The surface of cytochrome c-551 that this antibody covers is mostly loop. Glycines and prolines leave much of its backbone exposed, methionines and cysteines add nonpolar patches, and a lysine sits towards one edge. The protein, from unclassified Gammaproteobacteria, belongs to a family of small haem-carrying electron-transfer proteins, and the sequence used may be one domain of a longer chain. Every structure and every binding outcome described here comes from a prediction model, not from an experiment.

Target sequence: MAACGNPGPSGTPPDTGSGAAPGPRAAAPLTLAKKSGCLACHKVDGKLMGPAWTAVAERYRGDPDARNRLINKVKSGGAGNWTKVTGGMPMPPNYPRVSDEDITKLVDFVLALKK

Starting antibody Fv: VH: QVQLQQSGPGLVKPSGTLSLTCAVSGASISSPSYNSWVRQSPGRGLEWIGGIDYLGGKFYSPSLKSRVTMSVDQPKNQFSLHLTSVTAADTAVYYCARKEGGNDYWGQGTLVTVSS VL: DIQLTQSPSSLSVSVGDRVTITCRASQAINDHLAWYQQKPGKAPKLLLYAADMLQSGVPSRFSGSGSGTDFTLTISSLQPEDFATYYCQHEDLYIFFGGGTKVEIK

Predicted structure:
């Protein structure tokens, strides 16, 4: 759901957010996302092959069990709750290629996103 | 335009290995996708054999997994199927298929007959 | 393992008939179900994905419904080109097909 594989060398981040504070605060999770291959299929604010991460955050806002379910889904891959967006294409497994720690950081970043 | 072109022998001896290749044109094999082999015995239904994601993850039908290997040849832009220890029950039309988001592509089909 | 059971296995129908084909999954699969059409000598063609999403280029007389374990493909008014075999498919990393439903001219 959250990751889609290795992109080529980096260019401009796929989301050019407005009003973002300068420095590494938001950039560290996005740099991790890029290195982990998530941005081949995901954008923060728009859909690509997978759902926008702000849509993921919105869908699971207020769900106390969502964090663990999403961590496990990112690790194991497969179809999820976004098949109408993906056209039925499953997300590849990300574990162990992406570590438990990095997957947890990415899921926490995604779930903390606001409108 | 994405197209899938299959190749490989149509006749295989019992206990031998069935080997088929699917060449992808119009897209890179390494771009986000899910690539599968599916077979259909004469007069019977569709049976998924296995799939390979663009990161190299491999998923095989539980009933065939002990005999199946799939691989990608990235320089040739191809993915392949190997099925070992074949019997007459493996006689079928074999298809490759590729899913790219909402786009669904199929090869032309290859009849493989297992016969002495 | 997910098993998909299609009903009926065959139908004899006339042009203009409403056709309903069912697919039952052995466990809940959310909306992870596709429908394929196959004509003799041809590769399968995707009709619907995500249980009810019509694939581009597929006529609107085809529709799907269902979630969880019970799914339905409907052809609202059968056309001559719709005589074919129809398969449901579970869409995930592991893929399973139903046994097929052959729709024949009466």

Residues are numbered sequentially along each chain, not by an antibody scheme. In the starting model, VH leans on the cysteine- and proline-bearing loops: P32 on target C41 and M49, Y34 on P90, and D53, Y54, L55 and F59 around G5, P92 and P93. VH K99 hydrogen-bonds to the backbone of G87. VL covers the stretch from G77 to K84, where D31 and D52 form salt bridges with K84, H32 and D92 hydrogen-bond to the backbone of G80 and A79, and L93 packs among G77, G78, P90 and P93. Each variant below alters the incumbent, and replaces it only if predicted to bind better.

The first variant carries VL E91Q, in CDR-L3. E91 makes only slight contact with target A79 and G88. The E91Q variant's affinity for the target is estimated to be higher than that of the incumbent, so Q91 is carried forward. The new side chain still only grazes the surface, at A79, G87 and G88. The contacts hardly change; the gain may come from removing a negative charge that has no basic partner here.

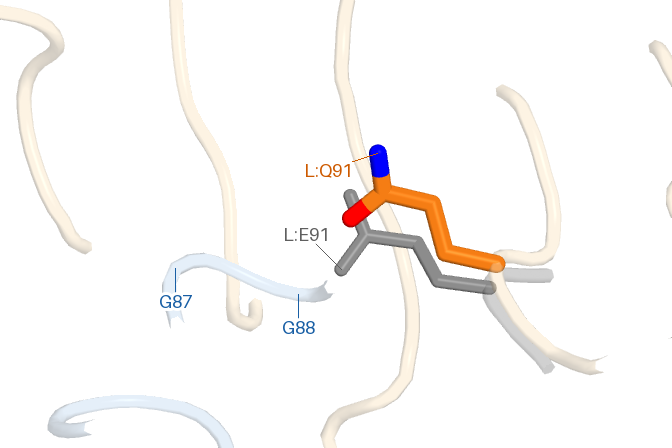
VL E91Q beside target G87 and G88, with the old side chain in gray, the new one in orange and the target's residues in blue. Dashes in these pictures mark polar contacts in a single prediction; the text follows the consensus of the predictions, so the two can differ.

The next variant carries VH S33I, in CDR-H1, where S33 lightly touches target M89. With S33I applied, binding to the target is presumably reduced, and the incumbent stands. I33 touches M89 no more firmly than serine does, while its neighbours suffer: P32 no longer packs on C41, nor Y34 on P90. The bulkier side chain probably disturbs the loop.

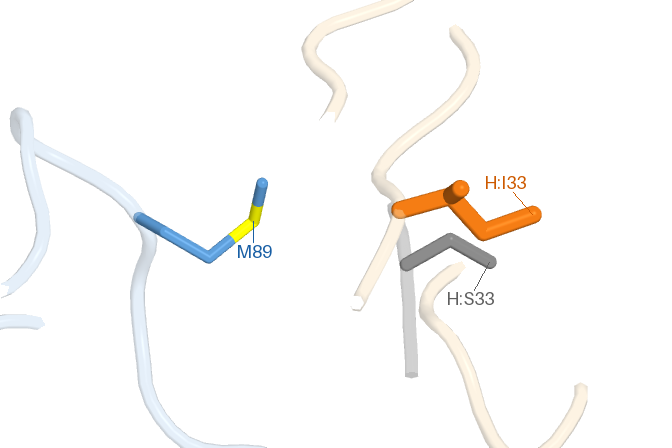
VH S33I beside target M89.

A four-part variant combines VH P32F/Y54V with VL D31H/L93W. P32 packs on target C4, C41 and M49; Y54 hydrogen-bonds to the backbone of A2 and packs on P92; D31 hydrogen-bonds to T83 and forms a salt bridge with K84; L93 packs on G77, G78, P90 and P93. Seemingly, this variant's affinity for the target is far lower than the incumbent's, which is kept. The model does not place the complex reliably, so no new contacts can be read. Losing the acidic D31 opposite K84 may contribute, but the four substitutions cannot be separated.

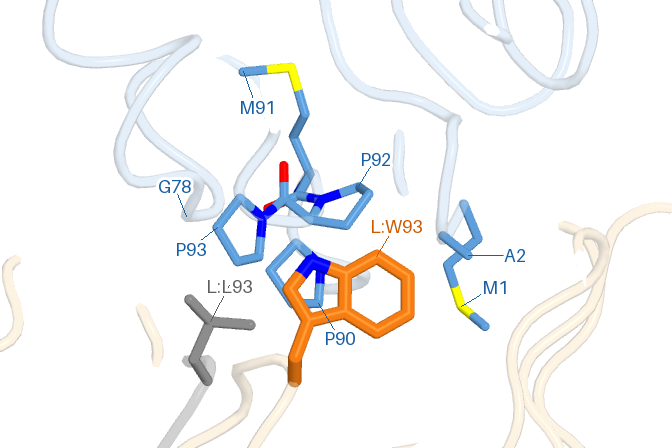
VL L93W near target M1, A2, G78, P90, M91, P92 and P93.

VH G101Q, in CDR-H3, is then paired with VL H32W, in CDR-L1. G101 lightly touches target M49, T86, G87 and M89, whereas H32 packs on A79 and G80 and hydrogen-bonds to the backbone of G80. Versus the incumbent, G101Q/H32W is predicted to bind far worse, and it is set aside. Again the modelled pose is too uncertain to interpret. Both new side chains are larger, so crowding is a plausible cause, though neither substitution is tested alone.

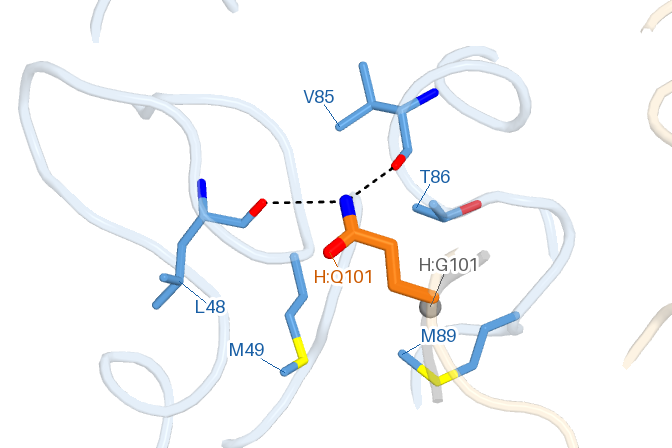
VH G101Q near target L48, M49, V85, T86 and M89.

Another variant joins VH S33G/L55F/G101S to VL D92A. S33 lightly touches target M89, L55 packs on P92, G101 skims M49, T86, G87 and M89, and D92 packs on G78 and A79 while hydrogen-bonding to the backbone of A79. The variant's affinity is estimated to be lower than that of the incumbent, which stays. Some contacts grow: F55 packs on A3, P92 and R97, and S101 packs on M49 and hydrogen-bonds to the backbone of M49 and V85. Y54 trades P92 for A40. G33 still only touches M89, A92 merely grazes P90, and VL N30 loses its hydrogen bond to N81. The loss of D92's polar contact may outweigh the gains, but the mixture does not prove it.

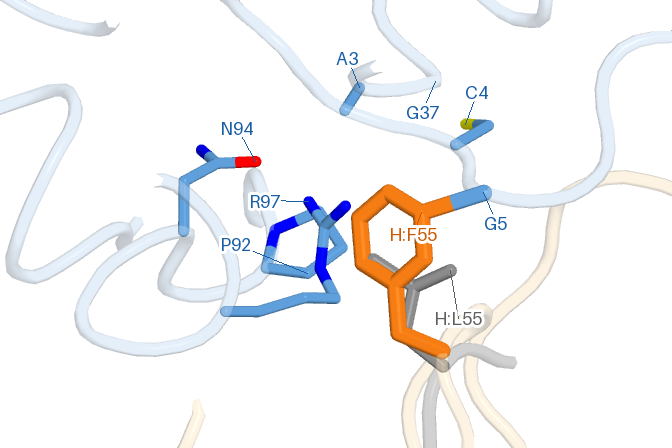
VH L55F near target A3, C4, G5, G37, P92, N94 and R97.

VH P32I/S33E/D53N now comes together with VL Q91R. P32 packs on target C4, C41 and M49, S33 lightly touches M89, D53 packs on P92, and Q91 grazes A79, G87 and G88. With these substitutions applied, binding to the target is presumably much reduced, and none is kept. The predicted pose is unreliable, which leaves the new contacts unknown. S33E would put a charge near nonpolar M89, one possible cost among several.

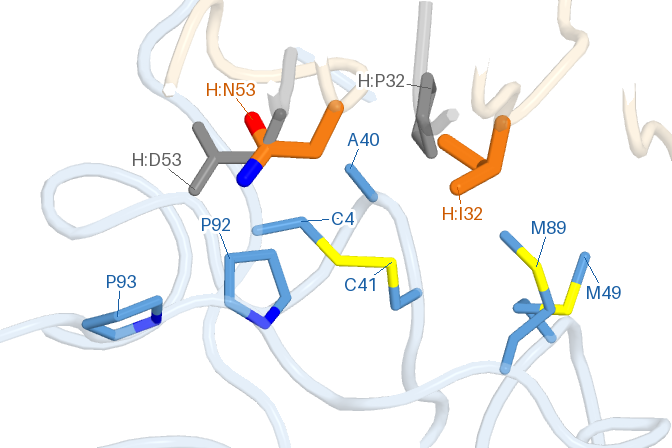
VH P32I and D53N near target C4, A40, C41, M49, M89, P92 and P93.

Two VL substitutions follow, D52Y in CDR-L2 and D92L in CDR-L3. D52 forms a salt bridge with target K84; D92 packs on G78 and A79 and hydrogen-bonds to the backbone of A79. Seemingly, the D52Y/D92L variant's affinity for the target is far lower than the incumbent's, which remains in place. No dependable arrangement emerges from the model. Each substitution removes an acidic side chain with a polar role, a likely cause, although their shares are unknown.

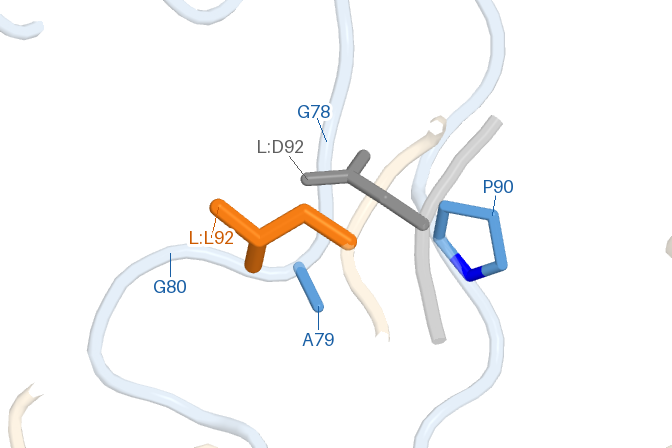
VL D92L near target G78, A79, G80 and P90.

VL M53E is tried alone. M53, in CDR-L2, packs on target K84. Versus the incumbent, M53E is predicted to bind about equally well, and M53 is retained. E53 still packs on K84 and adds a salt bridge to it. That this brings no clear gain may reflect the acidic partners, D31 and D52, that K84 already has.

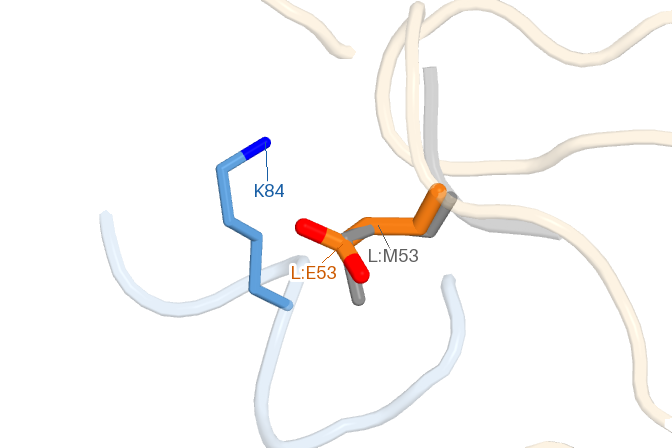
VL M53E beside target K84.

The following variant combines VH S33I/Y54R/K99L with VL Y49D. S33 lightly touches target M89; Y54 packs on P92 and hydrogen-bonds to the backbone of A2; K99 packs on G88 and M89 and hydrogen-bonds to the backbone of G87; Y49, a framework residue, packs on G87. This variant's affinity is estimated to be far lower than that of the incumbent, which is unchanged. The binding pose is not predicted with confidence. Leucine at position 99 cannot make lysine's side-chain hydrogen bond, a probable loss, but not one that can be isolated here.

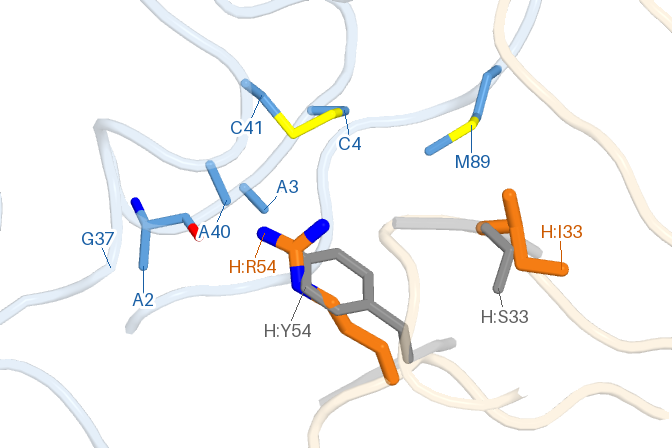
VH Y54R and S33I, laid onto the earlier design's pose, near target A2, A3, C4, G37, A40, C41 and M89.

VH L55I/F59M is joined to VL D31A/L93N. L55 packs on target P92 and F59 on P93; D31 hydrogen-bonds to T83 and forms a salt bridge with K84; L93 packs on G77, G78, P90 and P93. With all four applied, binding to the target is presumably much reduced, and the incumbent holds. No trustworthy contacts are available for the new residues. L93N puts a polar side chain where a nonpolar one meets prolines, and D31A removes a charge; either may matter.

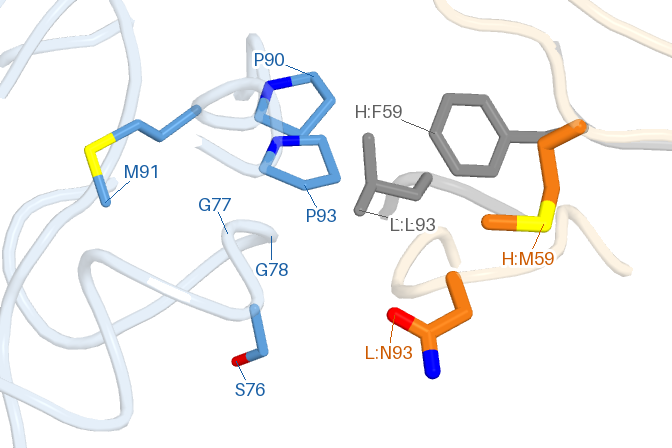
VL L93N and VH F59M, laid onto the earlier design's pose, near target S76, G77, G78, P90, M91 and P93.

VH L55F returns, this time with VH G102A. L55, in CDR-H2, packs on target P92; G102, in CDR-H3, lightly touches T86 and G87. Seemingly, the L55F/G102A variant's affinity for the target is higher than the incumbent's, and both substitutions are carried forward. F55 packs on R97 as well as P92, while A102 touches the same residues as glycine did. Y54 gives up its packing on P92. The larger aromatic side chain probably covers more of the target, although the contribution of G102A is not separated.

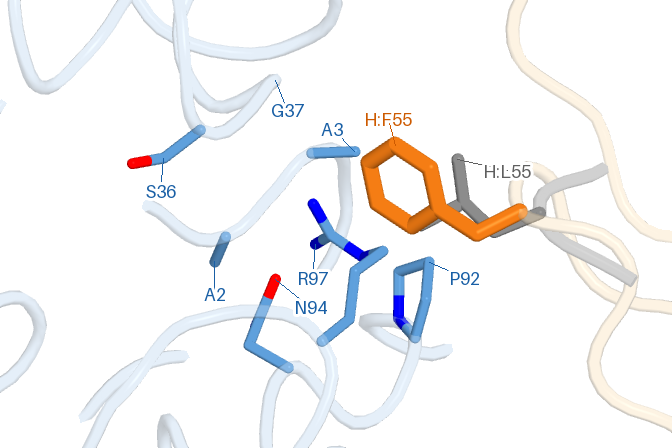
VH L55F near target A2, A3, S36, G37, P92, N94 and R97.

VH F59V is next combined with VL D31L. F59 packs on target P93, and D31 hydrogen-bonds to T83 and forms a salt bridge with K84. Versus the incumbent, F59V/D31L is predicted to bind worse, and it is dropped. V59 keeps no steady contact with the target, L31 only skims T83 and K84, and VL A50 loses its backbone hydrogen bond to K84. The smaller side chain at 59 and the missing charge at 31 are both plausible causes.

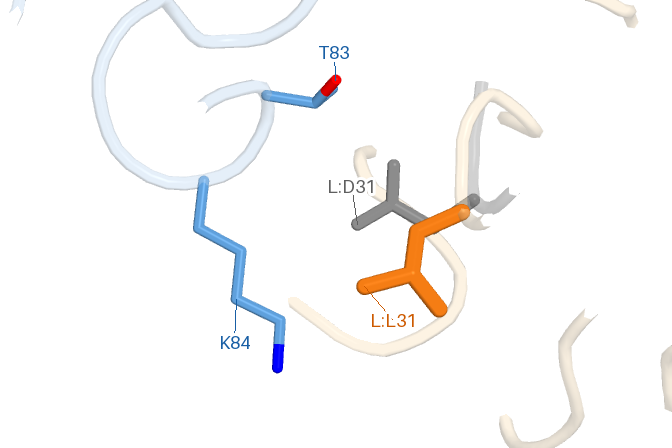
VL D31L beside target T83 and K84.

VH K99N stands alone. K99, in CDR-H3, hydrogen-bonds to the backbone of target G87 and packs on G88 and M89. The K99N variant's affinity is estimated to be lower than that of the incumbent, so lysine stays. N99 just grazes G87 and M89. The shorter side chain probably cannot keep lysine's hydrogen bond and packing.

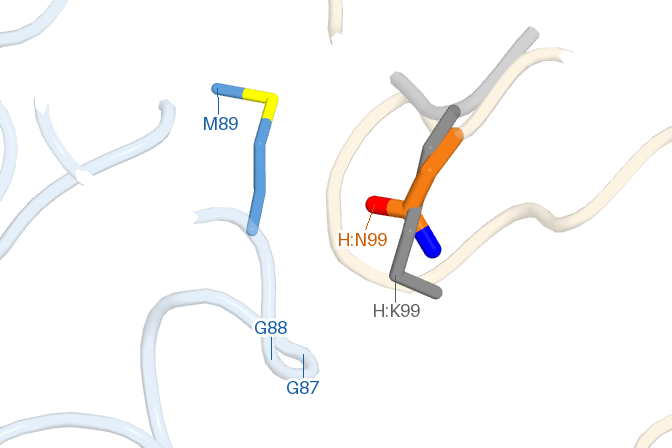
VH K99N near target G87, G88 and M89.

VH D53Y/G101R is then combined with VL A50E/M53D. D53 packs on target P92; G101 lightly touches M49, T86, G87 and M89; A50 packs on T83 and K84 and makes a backbone hydrogen bond to K84; M53 packs on K84. With this set applied, binding to the target is presumably much reduced, and the incumbent stands. The pose is not reliable enough to show why. Extra acid near K84 might be expected to help, so the cause remains open.

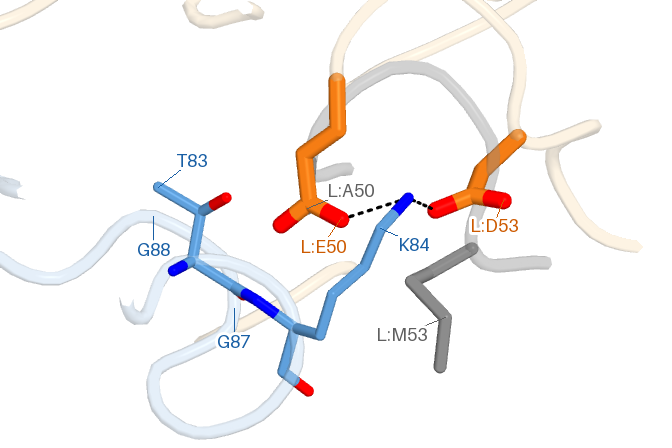
VL A50E and M53D near target T83, K84, G87 and G88.

The next variant carries VH Y54F/G57N/E100R and VL M53E. Y54 now packs on target A40, G57 has no steady contact, E100 lightly touches M49 and M89, and M53 packs on K84. Seemingly, this variant's affinity for the target is higher than the incumbent's, and all four substitutions are carried forward. F54 packs on A3, C4, G5 and P92; N57 packs on P93 and hydrogen-bonds to its backbone; R100 packs on M49; E53 packs on K84 and forms a salt bridge with it. In exchange, D31 loses its salt bridge with K84, and VL Y49 its packing there. M53E alone was roughly neutral earlier, so the new VH contacts probably matter more, but they arrive together.

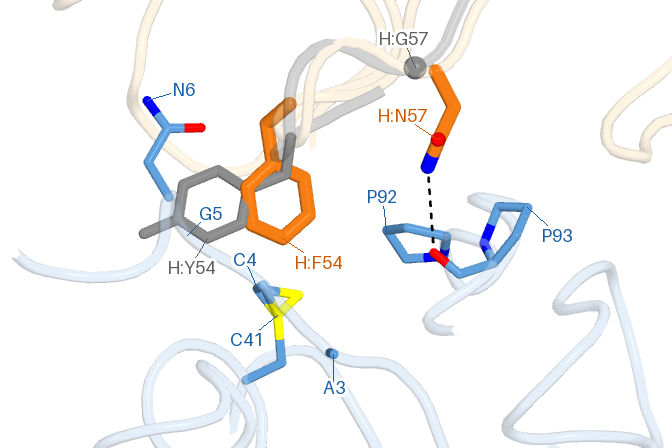
VH Y54F and G57N near target A3, C4, G5, N6, C41, P92 and P93.

VH S33D/F59W follows. S33 lightly touches target M89 and F59 packs on P93. Versus the incumbent, S33D/F59W is predicted to bind worse, and it is not adopted. D33 and W59 meet the same target residues as before, but N57 loses both its packing and its hydrogen bond at P93, and K99 no longer packs on M89. The larger tryptophan may crowd N57, though S33D could also contribute.

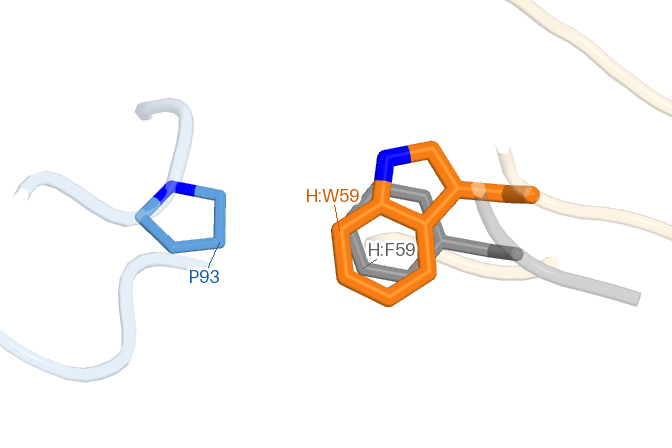
VH F59W beside target P93.

VH F55E is paired with VH A102L. F55 packs on target A3, G5, N6, P7, P92 and R97, and A102 grazes T86 and G87. This variant's affinity is estimated to be lower than that of the incumbent, which is retained. E55 forms a salt bridge with R97, hydrogen-bonds to the backbone of N6 and packs on G5, N6 and P92, but leaves A3 and P7. L102 makes slight contact with K84, V85, T86 and G87, and VL Q91 packs on G88. Elsewhere, P32 no longer packs on C4, and N57 loses its hydrogen bond. The new charge pair may not repay the lost nonpolar cover, though A102L clouds the comparison.

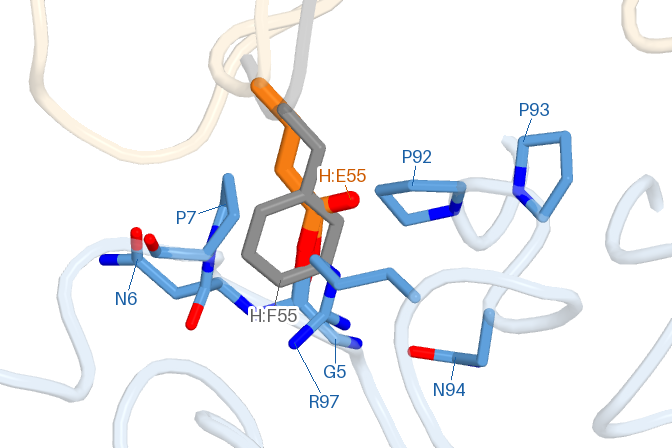
VH F55E near target G5, N6, P7, P92, P93, N94 and R97.

The last variant carries VH F54L/N57V/F59W and VL E53S. F54 packs on target A3, C4, G5 and P92; N57 packs on P93 and hydrogen-bonds to its backbone; F59 packs on P93; E53 packs on K84 and forms a salt bridge with it. With these applied, binding to the target is presumably much reduced, and the incumbent stands. L54 keeps only P92, V57 has no steady contact, S53 merely grazes K84, and P32 no longer packs on C4, while W59 still packs on P93. Loss of aromatic, polar and charged contacts together is a likely cause.

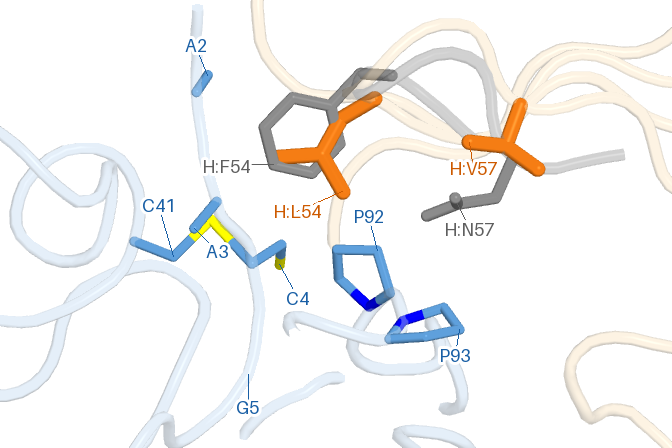
VH F54L and N57V near target A2, A3, C4, G5, C41, P92 and P93.

The best design is therefore the variant that introduced VH Y54F/G57N/E100R and VL M53E, on top of VH L55F/G102A and VL E91Q. Its predicted affinity is far higher than that of the starting antibody, and its modelled interface carries moderate confidence.

Final antibody Fv: VH: QVQLQQSGPGLVKPSGTLSLTCAVSGASISSPSYNSWVRQSPGRGLEWIGGIDFFGNKFYSPSLKSRVTMSVDQPKNQFSLHLTSVTAADTAVYYCARKRGANDYWGQGTLVTVSS VL: DIQLTQSPSSLSVSVGDRVTITCRASQAINDHLAWYQQKPGKAPKLLLYAADELQSGVPSRFSGSGSGTDFTLTISSLQPEDFATYYCQHQDLYIFFGGGTKVEIK

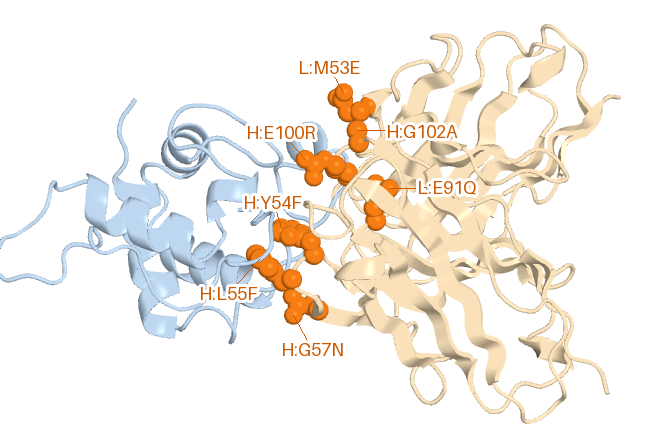
The whole final complex, with the target in pale blue, the binder in pale orange and the side chains that differ from the start as orange spheres.

The predictions favor a binder that lays nonpolar, largely aromatic side chains on the target's C4–P7 and P90–P93 loops. Phenylalanine at VH 54, 55 and 59 suits this role; smaller, polar or charged replacements there, and tryptophan at 59, appear only in variants predicted to be worse. VH P32 is also best left alone. Asparagine at VH 57 adds a polar contact to the backbone of P93.

The glycine-rich stretch calls for side chains that can hydrogen-bond to exposed backbone. VH K99 does this at G87, and the single substitution K99N supports keeping it. VL H32 and D92 do the same at G80 and A79, though their replacements were tested only in combination. VL L93 should probably stay nonpolar and of moderate size.

K84 wants acidic neighbours. VL D52 and E53 both pair with it in the final model, while D31 hydrogen-bonds to nearby T83. Added acid is no guarantee, however, since M53E alone is predicted to be neutral.

Bulk is best avoided where contact is slight. S33I alone is predicted to weaken binding, and every larger residue tried at VH G101 sits in a losing combination. Most of these lessons rest on grouped substitutions, so they are best read as leads for single-substitution tests and, ultimately, for measurement.